Side-chain preferences of a minibinder for a Spirochaetota nucleotidyl transferase domain

The target was a nucleotidyl transferase domain-containing protein from Spirochaetota, possibly represented here by a single domain. Its site combined an exposed loop with hydrophobic side chains on neighbouring helices, and the binder was a helical minibinder of 77 residues. Every structure described, and every gain, loss or tie in binding, was a computational estimate rather than a measurement.

Target sequence: MEIIILSGGLGTRLQKVVSSLPKPMAPVNGKPFLWYLLNYIGKFNISKIIFSIGYKSEIIRNFFGRAFNGIPLVYSVENEPLGTGGAIKKALARAEKESVLVQNGDTFFCIDYNRLFTCQQDSGLDAVIALKCMPEGSRYGAVLAGNSGLAEAFIEKGTAGSYINGGIYCLKKSALDAYGPEKFSIEKDYFPVQAENKKIGVSIFSGYFIDIGIPADYSRAQNEYQLLEQANL

Starting binder: MEKSLAEKAEEMLEELRPFISEDTYRLLKEQLERIKGDKEGIIVVLMYMMYASENPNVSEEEKRKMKKRFEEFLKEL

The predicted pose of the binder on its target:
Amino acid sequence: MEIIILSGGLGTRLQKVVSSLPKPMAPVNGKPFLWYLLNYIGKFNISKIIFSIGYKSEIIRNFFGRAFNGIPLVYSVENEPLGTGGAIKKALARAEKESVLVQNGDTFFCIDYNRLFTCQQDSGLDAVIALKCMPEGSRYGAVLAGNSGLAEAFIEKGTAGSYINGGIYCLKKSALDAYGPEKFSIEKDYFPVQAENKKIGVSIFSGYFIDIGIPADYSRAQNEYQLLEQANL
Amino acid sequence: MEKSLAEKAEEMLEELRPFISEDTYRLLKEQLERIKGDKEGIIVVLMYMMYASENPNVSEEEKRKMKKRFEEFLKEL
């Protein structure tokens, strides 16, 4: 399986080093958050990792180089901000497989990547989204899932027991070929519209979830780094 | 006689080694060897060392020593 890791961001000077790093490079117990993510992903049969990075954000390339634990690392460099959808569309040019996993680089979600991949293969849908069940309600938008295994709607605020977009997808390489805009959000512009056309599947997981894009979750990660290090299915 | 920025950063990492995991030590050591004299790369590694030194295995006295050492190093950059 091939995986695209979304790693966009901008750097400034030493004075605010953490705030100037791409979110995936934010430190957790002396290591970049991305190290924990790569360490978990590496437990699966991944043949190539494609980093989507901004042209001024060479820190990820300089830090990780050409391989991680024997898995080749390839870099898709944005010349300008493209949004998540534009970044994925560009990065798909580096993929060789007909379906590709996509991972938000600031989210750790302990799922079975094989199960997500198989779900997309068996359904033949353009994309399948890994959903996280939020028993206590969502700090973020919710995804309404039907009994058919399809994403039915995307709403701005969920309730207790709702599902959220877990930041992991499996896409057909061709899924974005006919999508005209070069700059777009896959979450806001693409998924809701394609879900109306019954082209977006869902797979629900209950594993450990943390989004260091949220300050409270970043603080929580500092106390939970052992869970990140020891993550297993 | 002046040690390189890379040599100073390696010394700081060795001082930190007893207090951090082997995975953290190896990652940061490999990074220092790879970046050589790249000043921005060294700053990034120093940042990770500072965060690593804040773990519960480090006494408050050791944290103060390391913080002073980091502050002195950063003035040279």

Initially, binder D23, T24, L27 and Q31 in helix 2 faced target K31, W35 and F63. From helix 3, V44 met target I59, while M47, Y48 and Y51 gathered around target P27. Each round mutated the working design, the best obtained up to that point.

1. Against the starting design, G to L at position 41 with Y to S at position 51 was predicted to win on binding. Both lay in helix 3. Glycine had made no lasting contact, whereas leucine packed against target I59 and N62. Serine kept the tyrosine's contact with target P27 and added hydrogen bonds to the backbone of N29 and G30, suggesting that a small hydroxyl side chain suited the loop. Either mutation could have contributed, and both were carried forward.

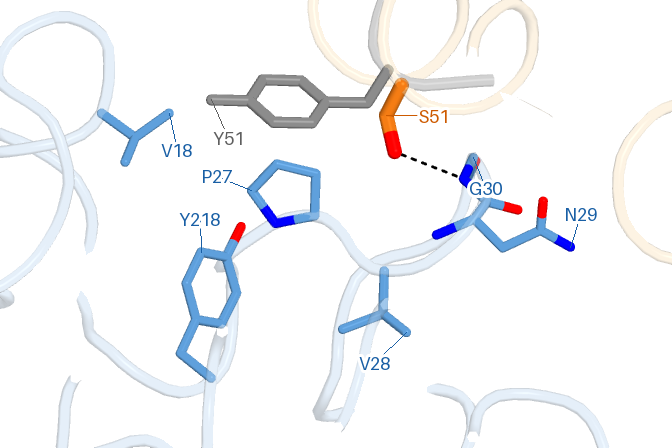
Y to S at binder position 51 beside target P27, N29 and G30, with the old side chain gray, the new one orange and target residues blue. Here and below, any dashes link polar atoms that lie close in one sampled model; the description keeps to bonds found in a majority of the models.

2. For L to Y at position 27, the computed verdict was favorable. This helix 2 residue kept target K31 and W35 and exchanged F63 for P32, plausibly because a broad ring lay well against proline and tryptophan. Binder L41 and V44 took up F63, and D23 formed a salt bridge with target K31, although T24 lost its hydrogen bond to that lysine. The tyrosine was retained.

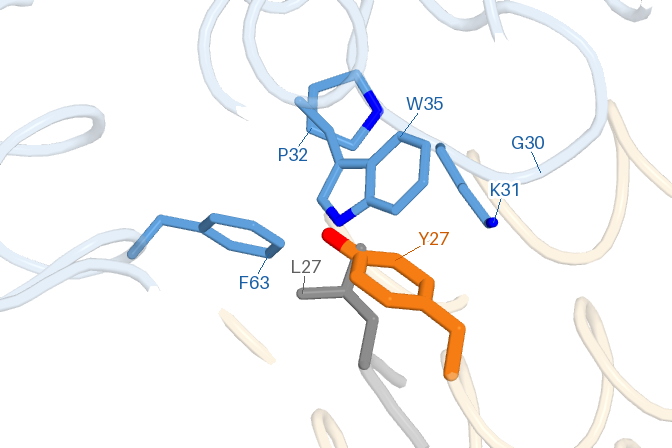
L to Y at binder position 27, with target K31, P32, W35 and F63.

3. A variant combining R to K at position 17, Q to K at position 31 and Y to L at position 48 was predicted to bind about as tightly as the working design. Position 17, in helix 1, made no stable contact either way. Binder K31 packed against target F63 and hydrogen-bonded to its backbone, where glutamine had only grazed it. Y48 had bonded to the backbone of target M25 and contacted P27, G30, K31, P32 and F63, but leucine held none of these, and the pose shifted. Gains and losses may have cancelled. The working design was unchanged.

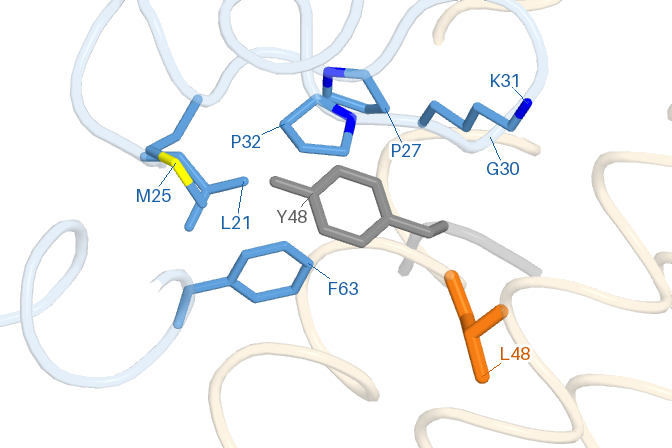
Y to L at binder position 48, with target M25, P27, G30, K31, P32 and F63.

4. When L to E at position 28 was applied, predicted binding fell sharply. Both residues only brushed the target from helix 2, leucine at G30 and glutamate also at K31 and F63. Binder R34 gained a backbone bond to target N62, but Y27 lost target P32 and S51 lost its bond to N29. A carboxylate without a firm partner may have unsettled the fit along the loop, and it was discarded.

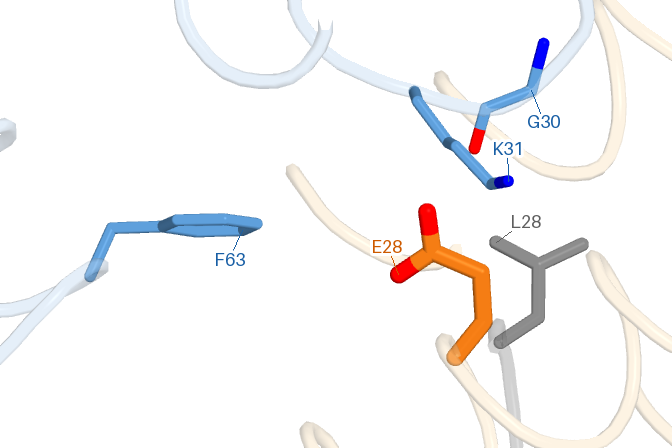
L to E at binder position 28, near target G30, K31 and F63.

5. Bearing V in place of Y at position 48, the binder was predicted to bind far less strongly. Valine still touched target P27, G30, K31 and P32 but lost F63 and the bond to M25, and the salt bridge from binder D23 disappeared. The short, branched side chain probably could not span the space between the loop and F63. Tyrosine stayed.

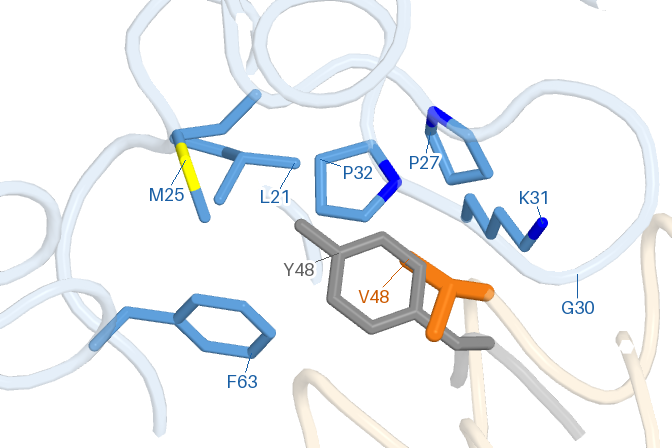
Y to V at binder position 48, with target M25, P27, P32 and F63.

6. Against the working design, Q to K at position 31 with Y to L at position 48 lost heavily in predicted binding and was set aside. No reliable pose emerged, so new contacts could not be assigned. The variant differed from that of round 3 only at position 17, which had lain outside the interface, leaving the gap between them unexplained.

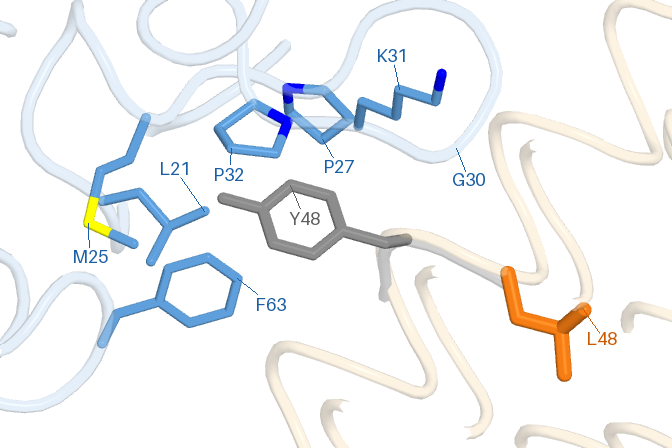
Y to L at binder position 48, overlaid on the earlier design's pose beside target P27, P32 and F63.

7. For L to A at position 41, the computed verdict was unfavorable. Leucine had packed against target N62 and F63, whereas alanine merely grazed I59. New contacts from binder E40 to target V18 and from V45 to F63 did not compensate. This helical surface seemed to need a nonpolar side chain with some reach, and leucine was kept.

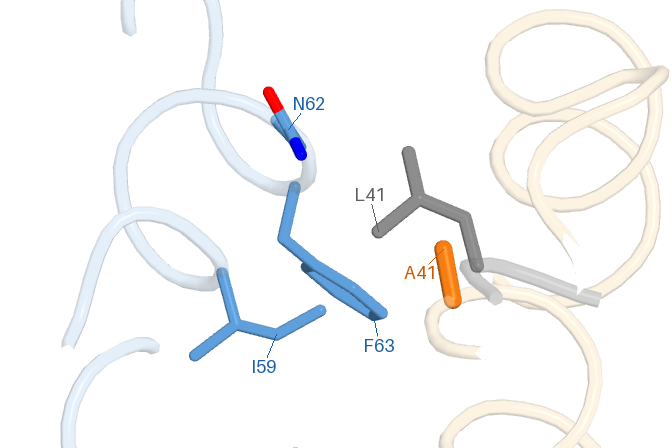
L to A at binder position 41, facing target I59, N62 and F63.

8. The variant with L to N at position 28 and Y to L at position 48 was expected to bind less tightly than the working design. Asparagine hydrogen-bonded to the backbone of target G30, but L48 made no persistent contact and the pose moved. Binder I35 and E40 reached target F63, while L41 lost N62 and F63, and S51 lost its bond to N29. The cost could not be assigned to one mutation, and neither was adopted.

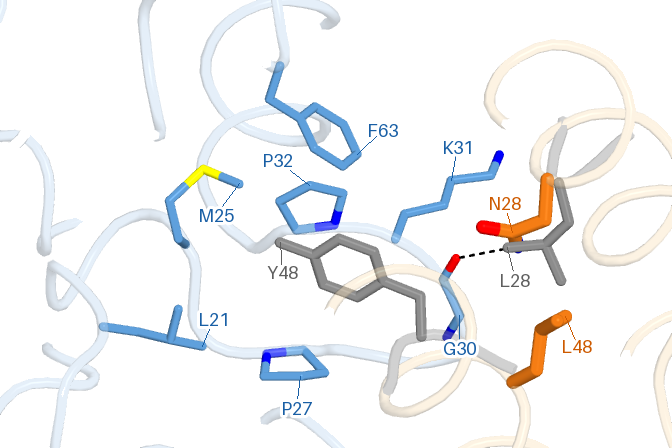
Y to L at binder position 48 and L to N at position 28, with target P27, G30, K31 and F63.

9. When S to E at position 21, I to F at position 35 and S to P at position 59 were applied together, predicted binding rose. None of the original residues had steadily touched the target. E21, in a loop, packed against and hydrogen-bonded to target Y225, despite the like charge of nearby E229. F35 in helix 2 added aromatic packing against target F63, while P59, in another loop, made no stable contact. The wider interface plausibly accounted for the gain, and all three were carried forward.

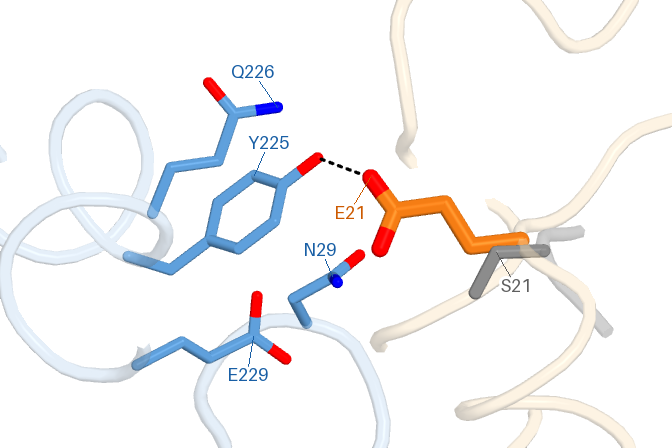
S to E at binder position 21, with target N29, Y225, Q226 and E229.

10. Bearing V in place of T at position 24, the binder had essentially unchanged predicted strength. These similarly shaped residues both skimmed target N29, G30 and K31 from helix 2, so the hydroxyl appeared dispensable. New hydrogen bonds from binder E21 to target N29, and from N55 to N29 and Y225, brought no clear benefit. Threonine remained.

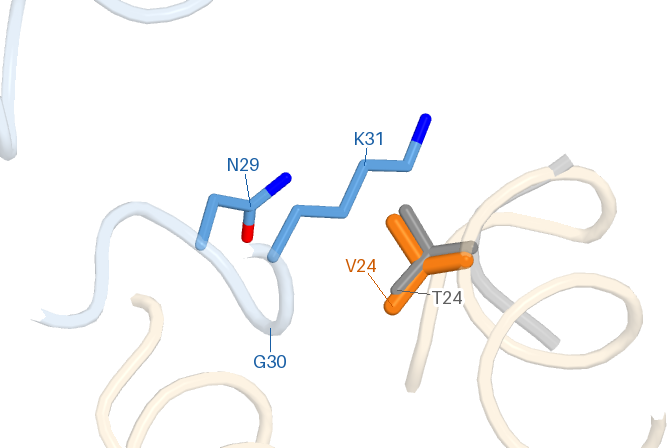
T to V at binder position 24, beside target N29, G30 and K31.

11. Against the working design, the combination of Q to K at position 31, M to K at position 47, Y to L at position 48 and F to I at position 73 was predicted to win. Binder K31 packed against target F63. Methionine 47 had contacted target L14 and L21; lysine instead lay along V17 and L21 and hydrogen-bonded to S20 and the V17 backbone, a setting suited to its nonpolar stem and polar tip. L48 lost the bond to M25 but now preserved the tyrosine's packing and formed a backbone-to-backbone bond with target G30. Position 73, in helix 4, stayed clear of the target. Binder Y27 also gained target F63, and L28 settled against G30. All four mutations were kept, with the credit unresolved.

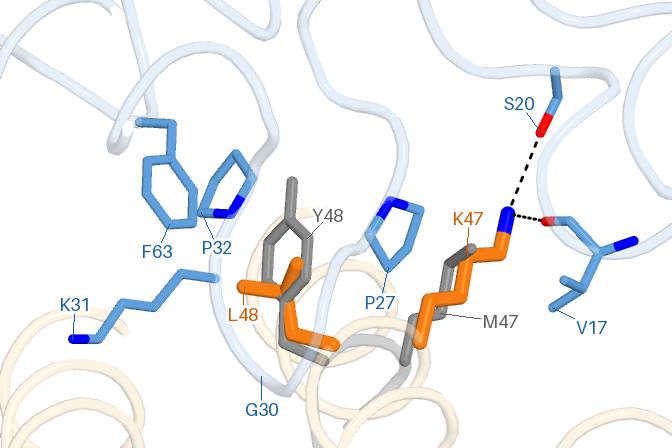
Y to L at binder position 48 and M to K at position 47, with target V17, S20, P27, G30 and F63.

12. For E to S at position 21, Y to L at position 27 and S to Y at position 51, the computed verdict was strongly unfavorable. These reversions removed the contact from position 21 to target Y225, left position 27 touching only target K31, and broke the salt bridge from binder D23. Y51 bonded to target Q15 and touched V17, V18, P27, Y218 and Q222, but gave up the backbone bonds to N29 and G30. Its broader contact evidently did not offset the combined losses, and the variant was dropped.

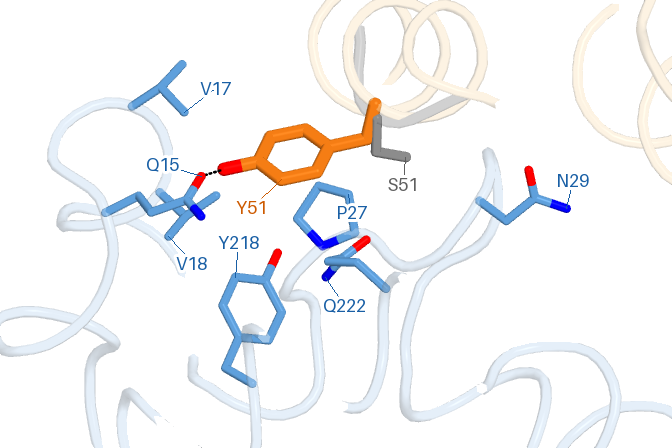
S to Y at binder position 51, with target Q15, V17, V18, P27, Y218 and Q222.

13. Taken alone, A to G at position 52 was expected to loosen binding. Both residues lightly touched target N29 and G30, so the contacts offered no explanation. Glycine's flexibility may have destabilized helix 3. Alanine was retained.

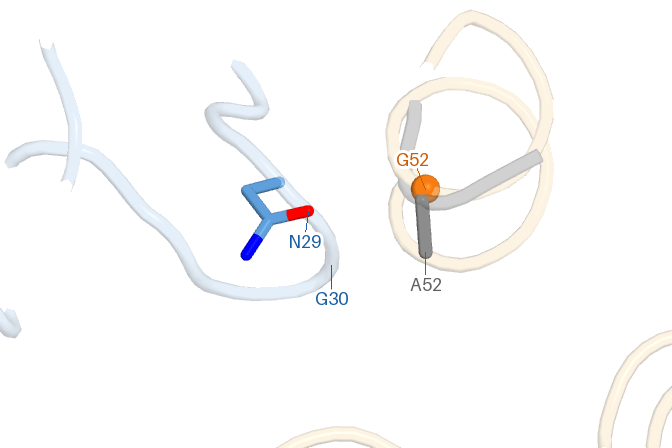
A to G at binder position 52, beside target N29 and G30.

14. When L to Y at position 48 was applied, predicted binding stayed about level. Tyrosine covered the same target residues and recovered the bond to M25, while the backbone bond to G30 and the packing of binder L28 were lost. Either large side chain apparently sufficed in this background, suggesting that the gain in round 11 owed more to the other mutations. Leucine stayed.

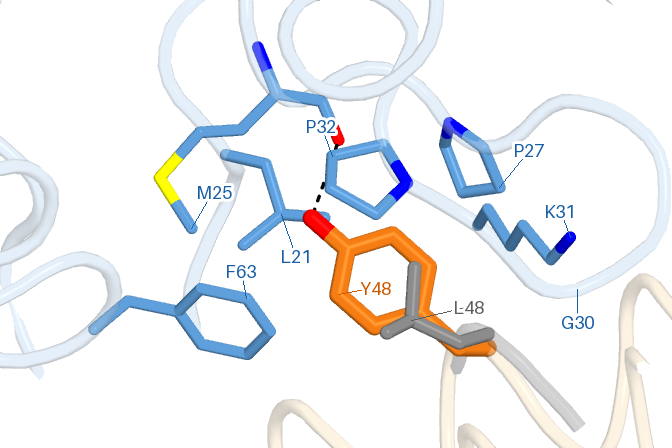
L to Y at binder position 48, with target M25, P27, G30, K31, P32 and F63.

15. Bearing E in place of A at position 52, the binder was predicted to bind less strongly. Glutamate packed against target N29 and bonded to the G30 backbone, and binder T24 gained bonds to N29. However, L28 and L48 lost their respective packing and bond to G30, and S51 its bond to N29. The larger, charged residue may have displaced better interactions, and it was not kept.

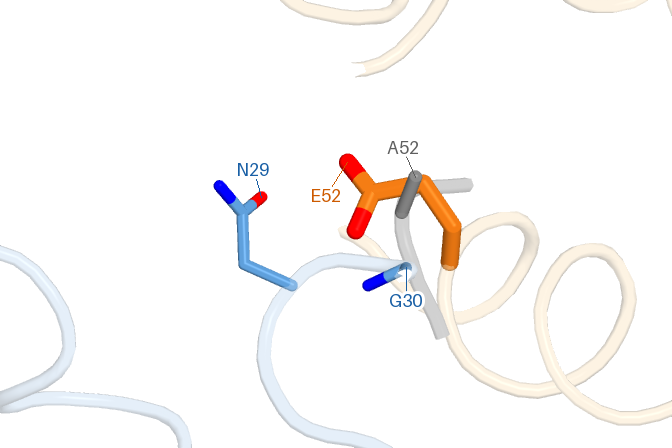
A to E at binder position 52, beside target N29 and G30.

The best design overall came from round 11, with a confidently modelled interface and far better predicted binding than the start.

Final binder: MEKSLAEKAEEMLEELRPFIEEDTYRYLKEKLERFKGDKELIIVVLKLMMSASENPNVPEEEKRKMKKRFEEILKEL

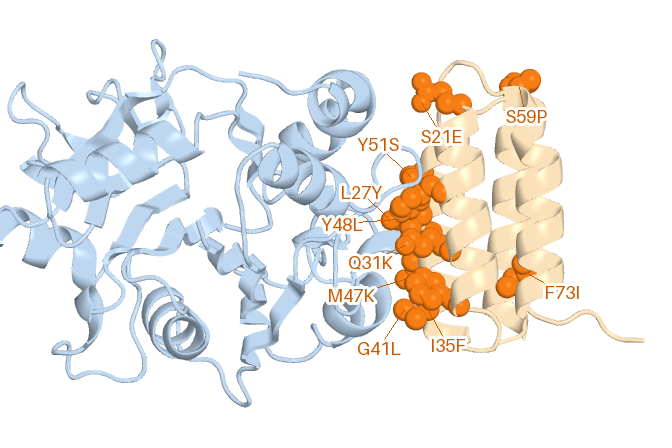
The final complex, with the target pale blue, the binder pale orange and side chains that differ from the start as orange spheres.

The predictions favored a binder that surrounded target F63 and closely followed the loop from P27 to P32. The clearest preferences were tyrosine at binder position 27, against target P32 and W35; leucine at 41, beside V44 on target I59 and F63; and a large hydrophobic residue at 48, where tyrosine worked across backgrounds and leucine depended on context. Along the loop, they favored leucine at 28, serine at 51 for backbone hydrogen bonds, and alanine at 52, with D23 pairing with target K31. Binder E21, K31, F35 and K47 extended the interface, although their support, like that of S51, came only from combined mutations. The predictions argued against shrinking position 41 to alanine or 48 to valine, against glutamate at 28 or 52, and against glycine at 52.